Side-chain swaps in a nanobody against Kiloniella tail tubular protein A

The nanobody covered a surface of Kiloniella tail tubular protein A made up of one side of a helix, neighbouring strands and several loops. Arginines and acidic residues lay there among small nonpolar patches of valine and proline.

Target sequence: MSSKVEICRDALQILGDKSIVSLEDSSKEARQCKIAYPRAVETVLRAYPWSCAIRRVKLAVSAEASAFGEWKRYRRPVDDIQVLPITTTGEANGLPVTYQLEGRYILCHQDAPLYYRYISSEVEPSDMPPDLRRVVAAQLAVRLAEVLTGSQTKLNMALGLYRNDLALAKASDMMEDGVSNIVPSSWVEARN

Starting nanobody sequence: QVQLVETGGGLVQPGGSLRLSCTASGFTISFYAMNWVRQAPGKGLEWLSGISNLIGRTYYADSVKGRFTISRDNAKNTLYLQMNSLQPDDTAVYFCARTSTDSRGNAKYYWGQGTQVTVSS

Backbone model:
């Protein structure tokens, strides 16, 4: 069973620093983990469209109309950190929807409901595969290296580990998609 | 067991201010995107504001931007909406809502019972 605290302990171990028991400890290590953890997770989640982070929603038209007549505005969910390709059916192999992004809004001509897919920030550590949890720990170590160690050597080591673990986790995530083999037709078609 | 309880509504004069609270039980508020929505008499739901779970980014509907401020206190497991420069068309029942997803990735919402805000002279 993985938790936020376990990821923080792993990051501290990467740096060879003192561990923590709880994020509520009064130590410098606990305070810095508390500050850095959300940023580390978002950085990693934005780096690749992880299968465990994909969410689907039907969006209603926003109350405020677009300034340009027939354009409809759809508000991105609050947990949305990355837009995925939009189709008329919400399936990756569906007919593409032409859209523009303006802040938190999606502007397009598509009538409600808009079938929308995105990468969510609401990914519990227990829902992350072990490979992804290691990437988060490595990114957290990168963010903690300066404040906790002041060592360029430890920073460079953490960066190297992050890059390596990220590459391995992406490869594993791609293989799981291919092995499950119920790949959206648009991805297969797009490669052809 | 997920429960959201809104408080702090009441009667206020135009131009006045009010702070709504939403106390959460059964979950940790900082793990989830949280929202304020309202429903005026005879009208549909209107999204007002949200705060993200990781970094705590705040977002506002155009109709309330500059007047309303969303915040949370993680120690008290409580979400807040500070409402300034209230006008009669802000009269509504105000709800806090947790954004979530079902096991298939579809959006799902948990709602409180709401608190009435009435703005009249």
């Amino acid at each position: 069973m993985s938790s936020k605290v376990e990821i923080c302990r792993d990051a501290l171990q990467i740096l060879g620093d003192k561990s923590i028991v709880s994020l509520e400890d009064s130590s410098k290590e606990a305070r810095q983990c508390k500050i850095a953890y959300p940023r580390a997770v978002e950085t990693v989640l934005r780096a690749y469209p992880w299968s465990c982070a994909i969410r689907r929603v039907k969006l209603a038209v926003s109350a405020e109309a677009s300034a340009f007549g027939e354009w409809k505005r759809y508000r991105r969910p609050v947990d949305d950190i990355q837009v995925l390709p939009i189709t008329t059916t919400g399936e990756a192999n569906g007919l593409p929807v032409t859209y523009q992004l303006e802040g938190r809004y999606i502007l397009c001509h598509q009538d409600a409901p808009l079938y929308y897919r995105y990468i969510s920030s609401e990914v519990e550590p227990s829902d992350m595969p072990p490979d992804l949890r290691r990437v988060v720990a490595a990114q957290l170590a990168v963010r903690l290296a300066e404040v906790l160690t002041g060592s360029q050597t430890k920073l460079n080591m953490a960066l190297g580990l992050y890059r390596n673990d990220l590459a391995l986790a992406k490869a594993s995530d791609m293989m799981e998609d291919g092995v499950s083999n119920i790949v959206p037709s648009s991805w297969v078609e797009a490669r052809n | 067991q997920v429960q959201l309880v809104e408080t702090g509504g009441g009667l206020v004069q135009p131009g006045g201010s009010l702070r709504l609270s939403c106390t959460a039980s059964g979950f940790t508020i900082s793990f989830y995107a949280m929202n304020w929505v309202r429903q005026a008499p005879g009208k549909g739901l209107e999204w007002l504001s949200g705060i993200s779970n990781l970094i705590g980014r705040t977002y506002y509907a155009d109709s309330v931007k500059g007047r309303f401020t969303i915040s949370r206190d993680n120690a008290k497991n409580t979400l807040y909406l500070q409402m300034n420069s209230l006008q009669p068309d802000d009269t509504a029942v105000y709800f806090c809502a947790r954004t979530s997803t079902d096991s298939r990735g579809n959006a799902k919402y948990y709602w409180g019972q709401g608190t009435q805000v009435t703005v009249s002279s």

All structures and binding effects were computed rather than measured, and may be mistaken. Residues were numbered sequentially along each chain, not by an antibody scheme. Each variant was made from, and compared with, the best design up to that point, called the working design.

The first variant combined p.Asn35Met in CDR1 with p.Asn53His in CDR2. Binder Asn35 had only grazed target Val78, whereas Asn53 had hydrogen-bonded to the backbone and side chain of target Ser121 and lain against Glu122. The predicted consequence was greatly weakened binding. No reliable pose emerged. Disruption of the Ser121 bonds was a plausible cause, although the swaps were not separated.

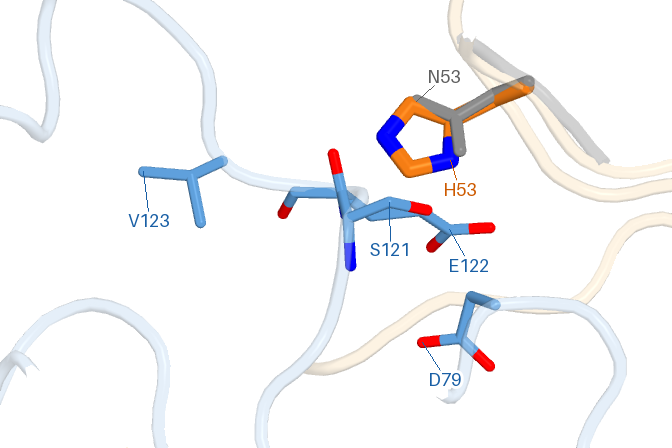
The p.Asn53His swap overlaid on the earlier pose, with the old side chain gray, the new one orange, and target Asp79, Ser121, Glu122 and Val123 blue. The close-ups each come from a single predicted structure, whose polar contacts are dashed; the text follows the consensus of the predictions, so the two can differ.

In CDR3, p.Ala107Val replaced an alanine that touched target Val57 and shared a backbone hydrogen bond with Arg56. The swap rendered the binder more potent in the prediction and was carried forward. Valine kept both interactions and also reached target Arg55, suggesting that its branched side chain covered more of the strand without disturbing the backbone pairing.

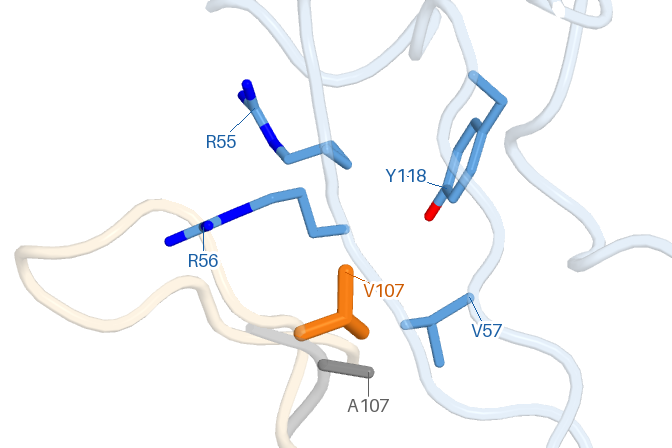
The p.Ala107Val swap beside target Arg55, Arg56, Val57 and Tyr118.

The CDR1 swap p.Ala33Arg changed a residue that rested on target Val78 and Asp79 and hydrogen-bonded through its backbone to Glu122. Predicted binding was far worse than that of the working design. The binder could not be placed with confidence. Despite the acidic neighbours, arginine was probably too large for a space that had held a methyl group.

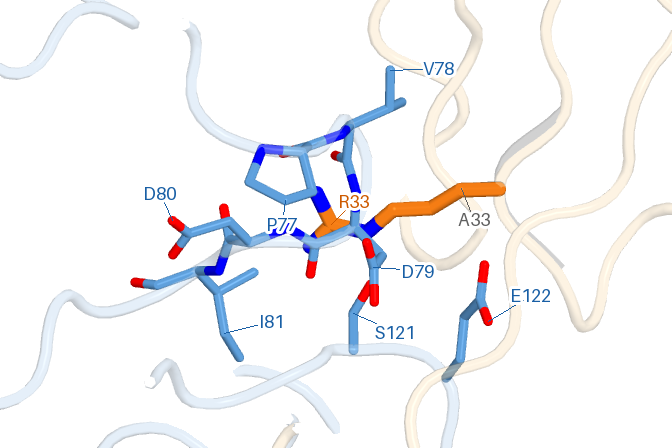
The p.Ala33Arg swap overlaid on the earlier pose, near target Val78, Asp79, Ser121 and Glu122.

At the same position, p.Ala33Gly removed the methyl group facing target Val78 and Asp79. When this swap was modelled, the complex was destabilized. The backbone bond to Glu122 survived, but the packing did not. Together with the arginine result, this suggested a snug site suited to alanine.

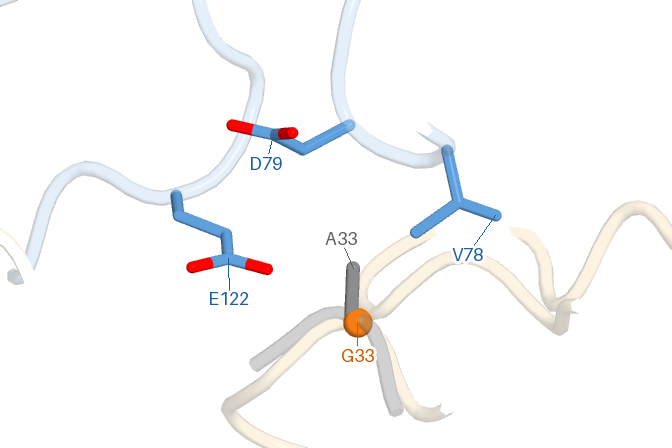
The p.Ala33Gly swap with target Val78, Asp79 and Glu122.

With p.Asn53Gln, the binder amide that bonded to target Ser121 was lengthened by one methylene. The prediction was that, with this swap, the nanobody would bind far worse. No dependable binding geometry was found. Because the amide chemistry was conserved, its reach seemed to matter.

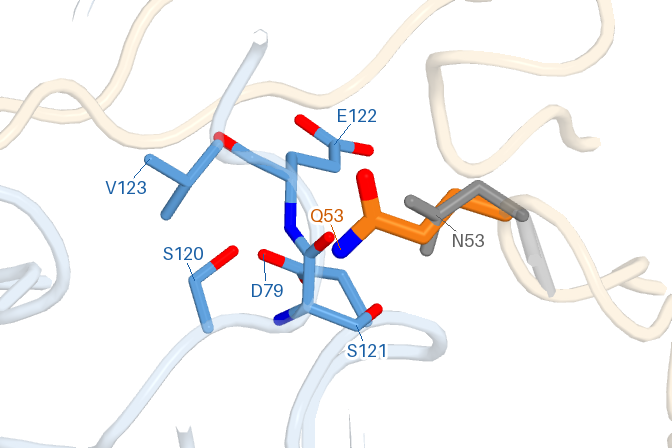
The p.Asn53Gln swap overlaid on the earlier pose, near target Asp79, Ser120, Ser121, Glu122 and Val123.

Another variant paired p.Tyr59Leu in CDR2 with p.Asn106Gln in CDR3. Binder Tyr59 had lain against target Val78 and Arg104, while Asn106 only brushed target Arg56 in the working design. The computed consequence was much weaker binding, and the pose was left uncertain. Loss of the broad aromatic contact may have been responsible, but neither swap was tested alone.

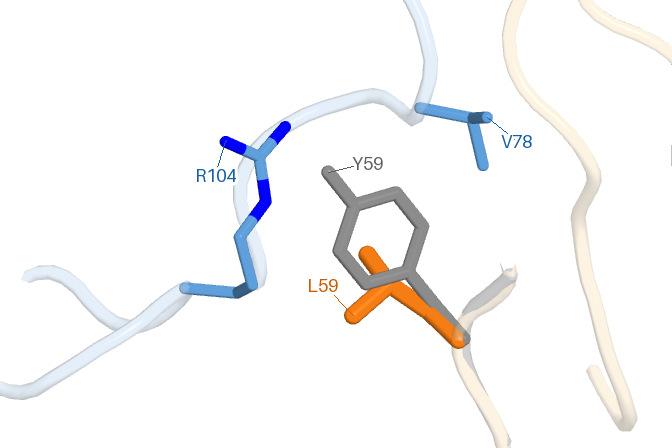
The p.Tyr59Leu swap overlaid on the earlier pose, with target Val78 and Arg104.

The swap p.Asn106Glu put a negative charge in place of that same asparagine at the edge of target Arg56. It rendered the binder neither more nor less potent in the prediction and was not kept. Glutamate lay against target Lys58, and binder Ile55 gained contact with target Glu42. Any attraction to the lysine may have been offset by the cost of shedding water.

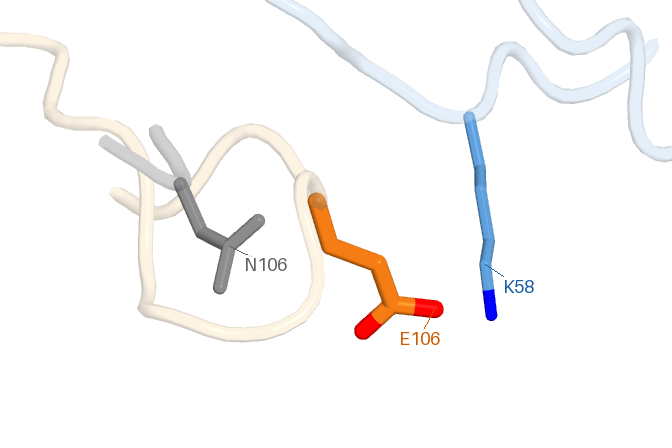
The p.Asn106Glu swap beside target Lys58, with the old binder overlaid on the new pose.

In CDR1, p.Phe31Trp enlarged a ring that scarcely reached target Glu122 and Glu124. Predicted binding was on par with that of the working design, which was retained. Tryptophan settled against Glu124, while binder Trp47 and Ile55 gained contacts with target Val78 and Glu42, respectively. A larger nonpolar ring probably had little to offer beside a carboxylate.

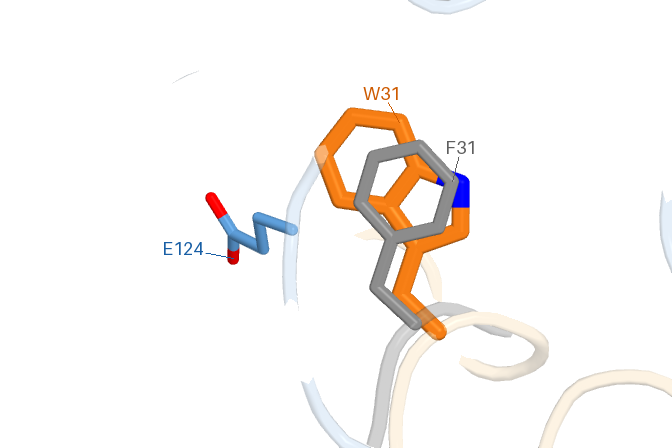
The p.Phe31Trp swap next to target Glu124.

The swap p.Asn53Tyr put an aromatic ring in place of the binder amide held against target Ser121 and Glu122. When it was modelled, the complex was strongly destabilized. No trustworthy pose was obtained. Tyrosine was presumably too bulky to reproduce the short-range hydrogen bonds of asparagine.

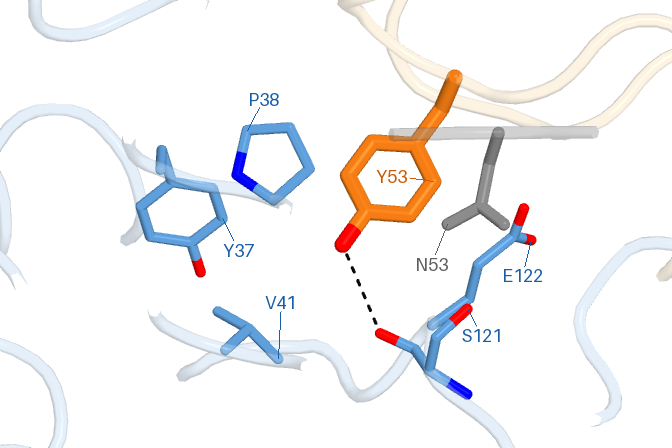
The p.Asn53Tyr swap with target Tyr37, Pro38, Val41, Ser121 and Glu122.

In the binder's CDR3, p.Arg104Ser shortened a residue whose backbone hydrogen-bonded to target Arg56. With this swap, the nanobody was expected to bind worse. Serine kept the backbone bond, and binder Ile55 gained contacts with target Pro38 and Glu42, so the contacts did not explain the decline.

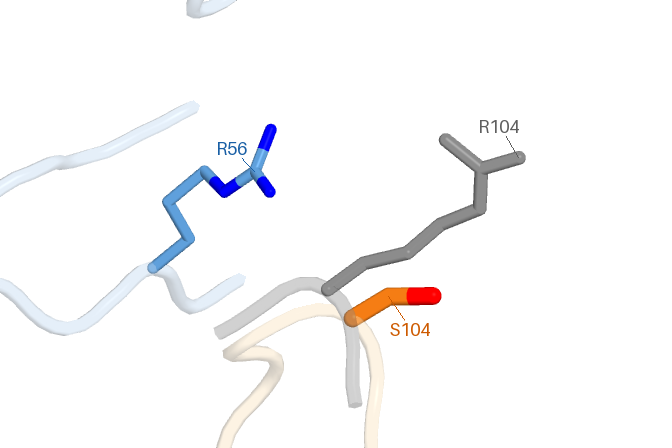
The binder's p.Arg104Ser swap beside target Arg56.

The CDR2 swap p.Leu54Tyr altered a leucine nestled among Pro38, Val41 and Glu42 of the target helix and loop residue Ser121. The predicted consequence was sharply weakened binding. Tyrosine touched target Tyr37 and Pro38 but lost Val41, Glu42 and Ser121. The long, flat ring apparently could not sit between helix and loop as leucine had.

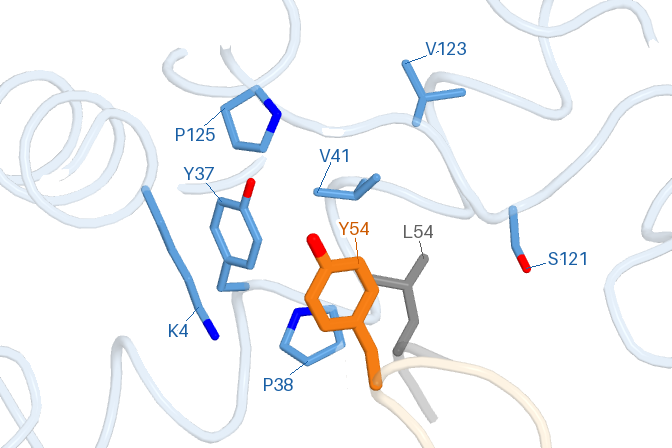
The p.Leu54Tyr swap near target Tyr37, Pro38, Val41 and Ser121.

With p.Phe31Ser, a small polar residue replaced the binder ring that skirted target Glu122 and Glu124. The swap rendered the modelled binder more potent and entered the working design. Serine made equally marginal contact. Binder Ile55 gained contact with target Glu42, but it had also done so in variants that brought no benefit. The contacts thus left the gain unexplained, though a hydroxyl may have suited this acidic rim better than either aromatic ring.

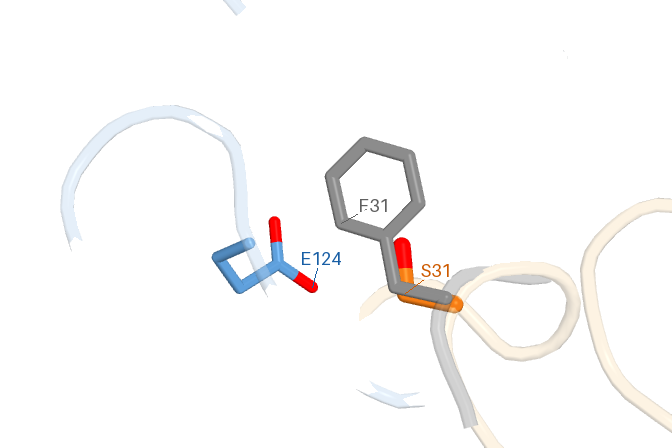
The p.Phe31Ser swap next to target Glu124.

In CDR3, p.Gly105Ala added a methyl group to a residue paired backbone to backbone with target Arg56. Computed binding was worse than that of the working design. The pairing persisted and binder Thr101 gained a hydrogen bond to target Arg55, but binder Thr99 no longer rested on target Glu122. These shifts suggested that glycine permitted a loop shape less accessible to alanine.

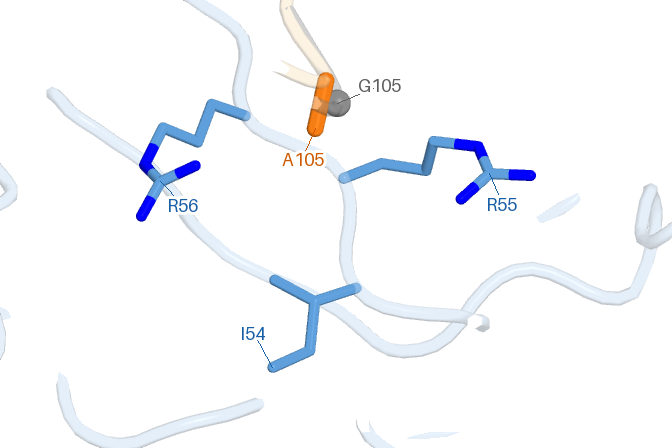
The p.Gly105Ala swap along target Ile54, Arg55 and Arg56.

The swaps p.Tyr32Asn and p.Leu54Met were made together. Binder Tyr32, in CDR1, had leaned on target Glu122, and Leu54 had bridged the target helix and Ser121. When the pair was modelled, the complex was severely destabilized. The binder had no well-defined placement. Reduced packing at either position could have contributed.

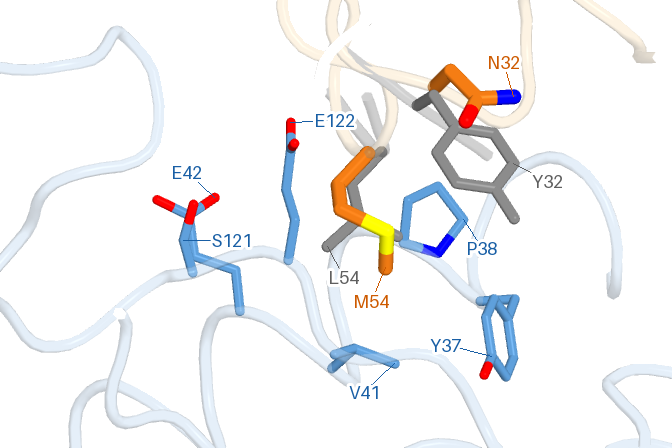
The p.Leu54Met and p.Tyr32Asn swaps with target Tyr37, Pro38, Val41, Glu42, Ser121 and Glu122.

A different pair joined p.Tyr32Leu with p.Ile55Met. The tyrosine had contacted target Glu122, while binder Ile55, in CDR2, had lain across target Pro38, Arg39 and Glu42. With both swaps, the nanobody was predicted to bind better, and both were kept. Leucine maintained the Glu122 contact, and methionine touched Pro38 and Arg39 but not Glu42. Neither reached a new partner, so a more comfortable fit was one possible reason, and neither could be credited alone.

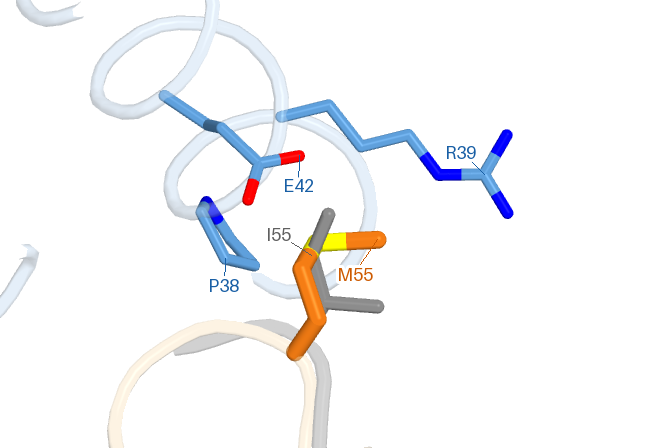
The p.Ile55Met swap against target Pro38, Arg39 and Glu42.

The swap p.Asn53Gln was then made in this updated background, where binder Asn53 still bonded to target Ser121 and lay against both it and Glu122. The predicted consequence was weakened binding, though less drastically than before. Glutamine kept the hydrogen bonds and the Glu122 contact but lost the close packing with Ser121. The longer amide could apparently reach the same partners only with a looser fit.

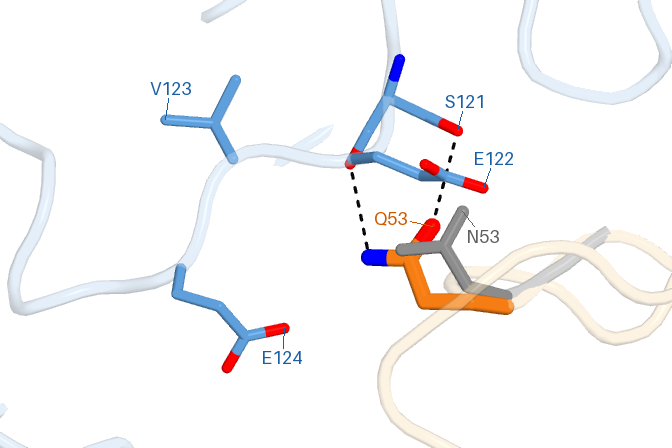
The p.Asn53Gln swap with target Ser121, Glu122, Val123 and Glu124.

A further variant combined p.Ser52Gln in CDR2 with p.Thr101Glu in CDR3. Binder Ser52 had lightly touched target Val78, and Thr101 had rested against target Arg55. The pair rendered the binder far less potent in the prediction. No credible pose resulted, although glutamate might in principle pair with arginine. Either longer side chain could have crowded the interface.

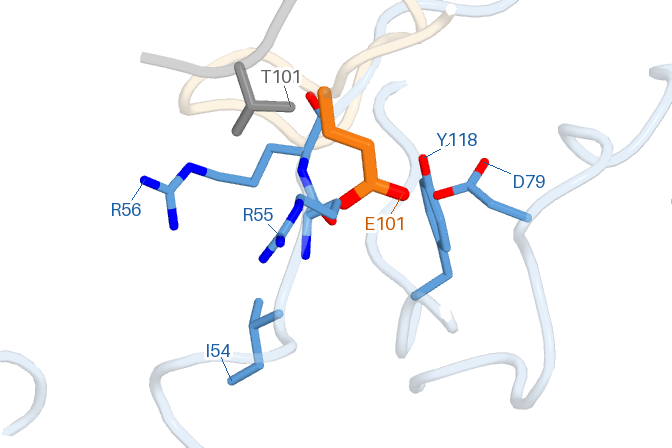
The p.Thr101Glu swap overlaid on the earlier pose, near target Ile54, Arg55, Arg56, Asp79 and Tyr118.

The best design overall carried p.Phe31Ser, p.Tyr32Leu, p.Ile55Met and p.Ala107Val. Its predicted binding was far better than that of the starting nanobody, and its interface was modelled with confidence.

Final nanobody sequence: QVQLVETGGGLVQPGGSLRLSCTASGFTISSLAMNWVRQAPGKGLEWLSGISNLMGRTYYADSVKGRFTISRDNAKNTLYLQMNSLQPDDTAVYFCARTSTDSRGNVKYYWGQGTQVTVSS

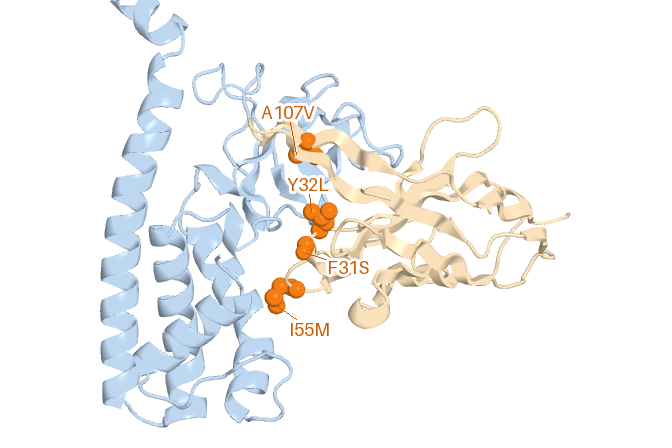
The whole final complex, with the target pale blue, the binder pale orange and the side chains that differ from the start shown as orange spheres.

Taken together, the predictions favored closely fitted side chains on three parts of the target. Against the loops bearing target Val78, Asp79, Ser121 and Glu122, they favored alanine at binder position 33 and the short amide of Asn53, with serine at peripheral position 31. On the helix, they favored binder Leu54 beside another nonpolar residue, Met55, whose benefit was seen only together with Leu32. Along the strand from target Arg55 to Val57, they favored backbone hydrogen bonding by CDR3, with arginine retained at binder position 104, glycine at 105 and valine at 107. Binder Tyr59 on target Val78 and Arg104 appeared worth keeping but was never changed alone. The salt bridge from binder Arg57 to target Glu42 and the contact of binder Trp47 with target Arg75 persisted untested.

The predictions disfavored arginine or glycine at binder position 33, longer or aromatic residues at 53, tyrosine at 54, serine at 104 and even a methyl group at 105. Although the surface was rich in charge, no variant that added a complementary charge improved predicted binding, so side-chain size and hydrogen-bond geometry appeared to be the better guides.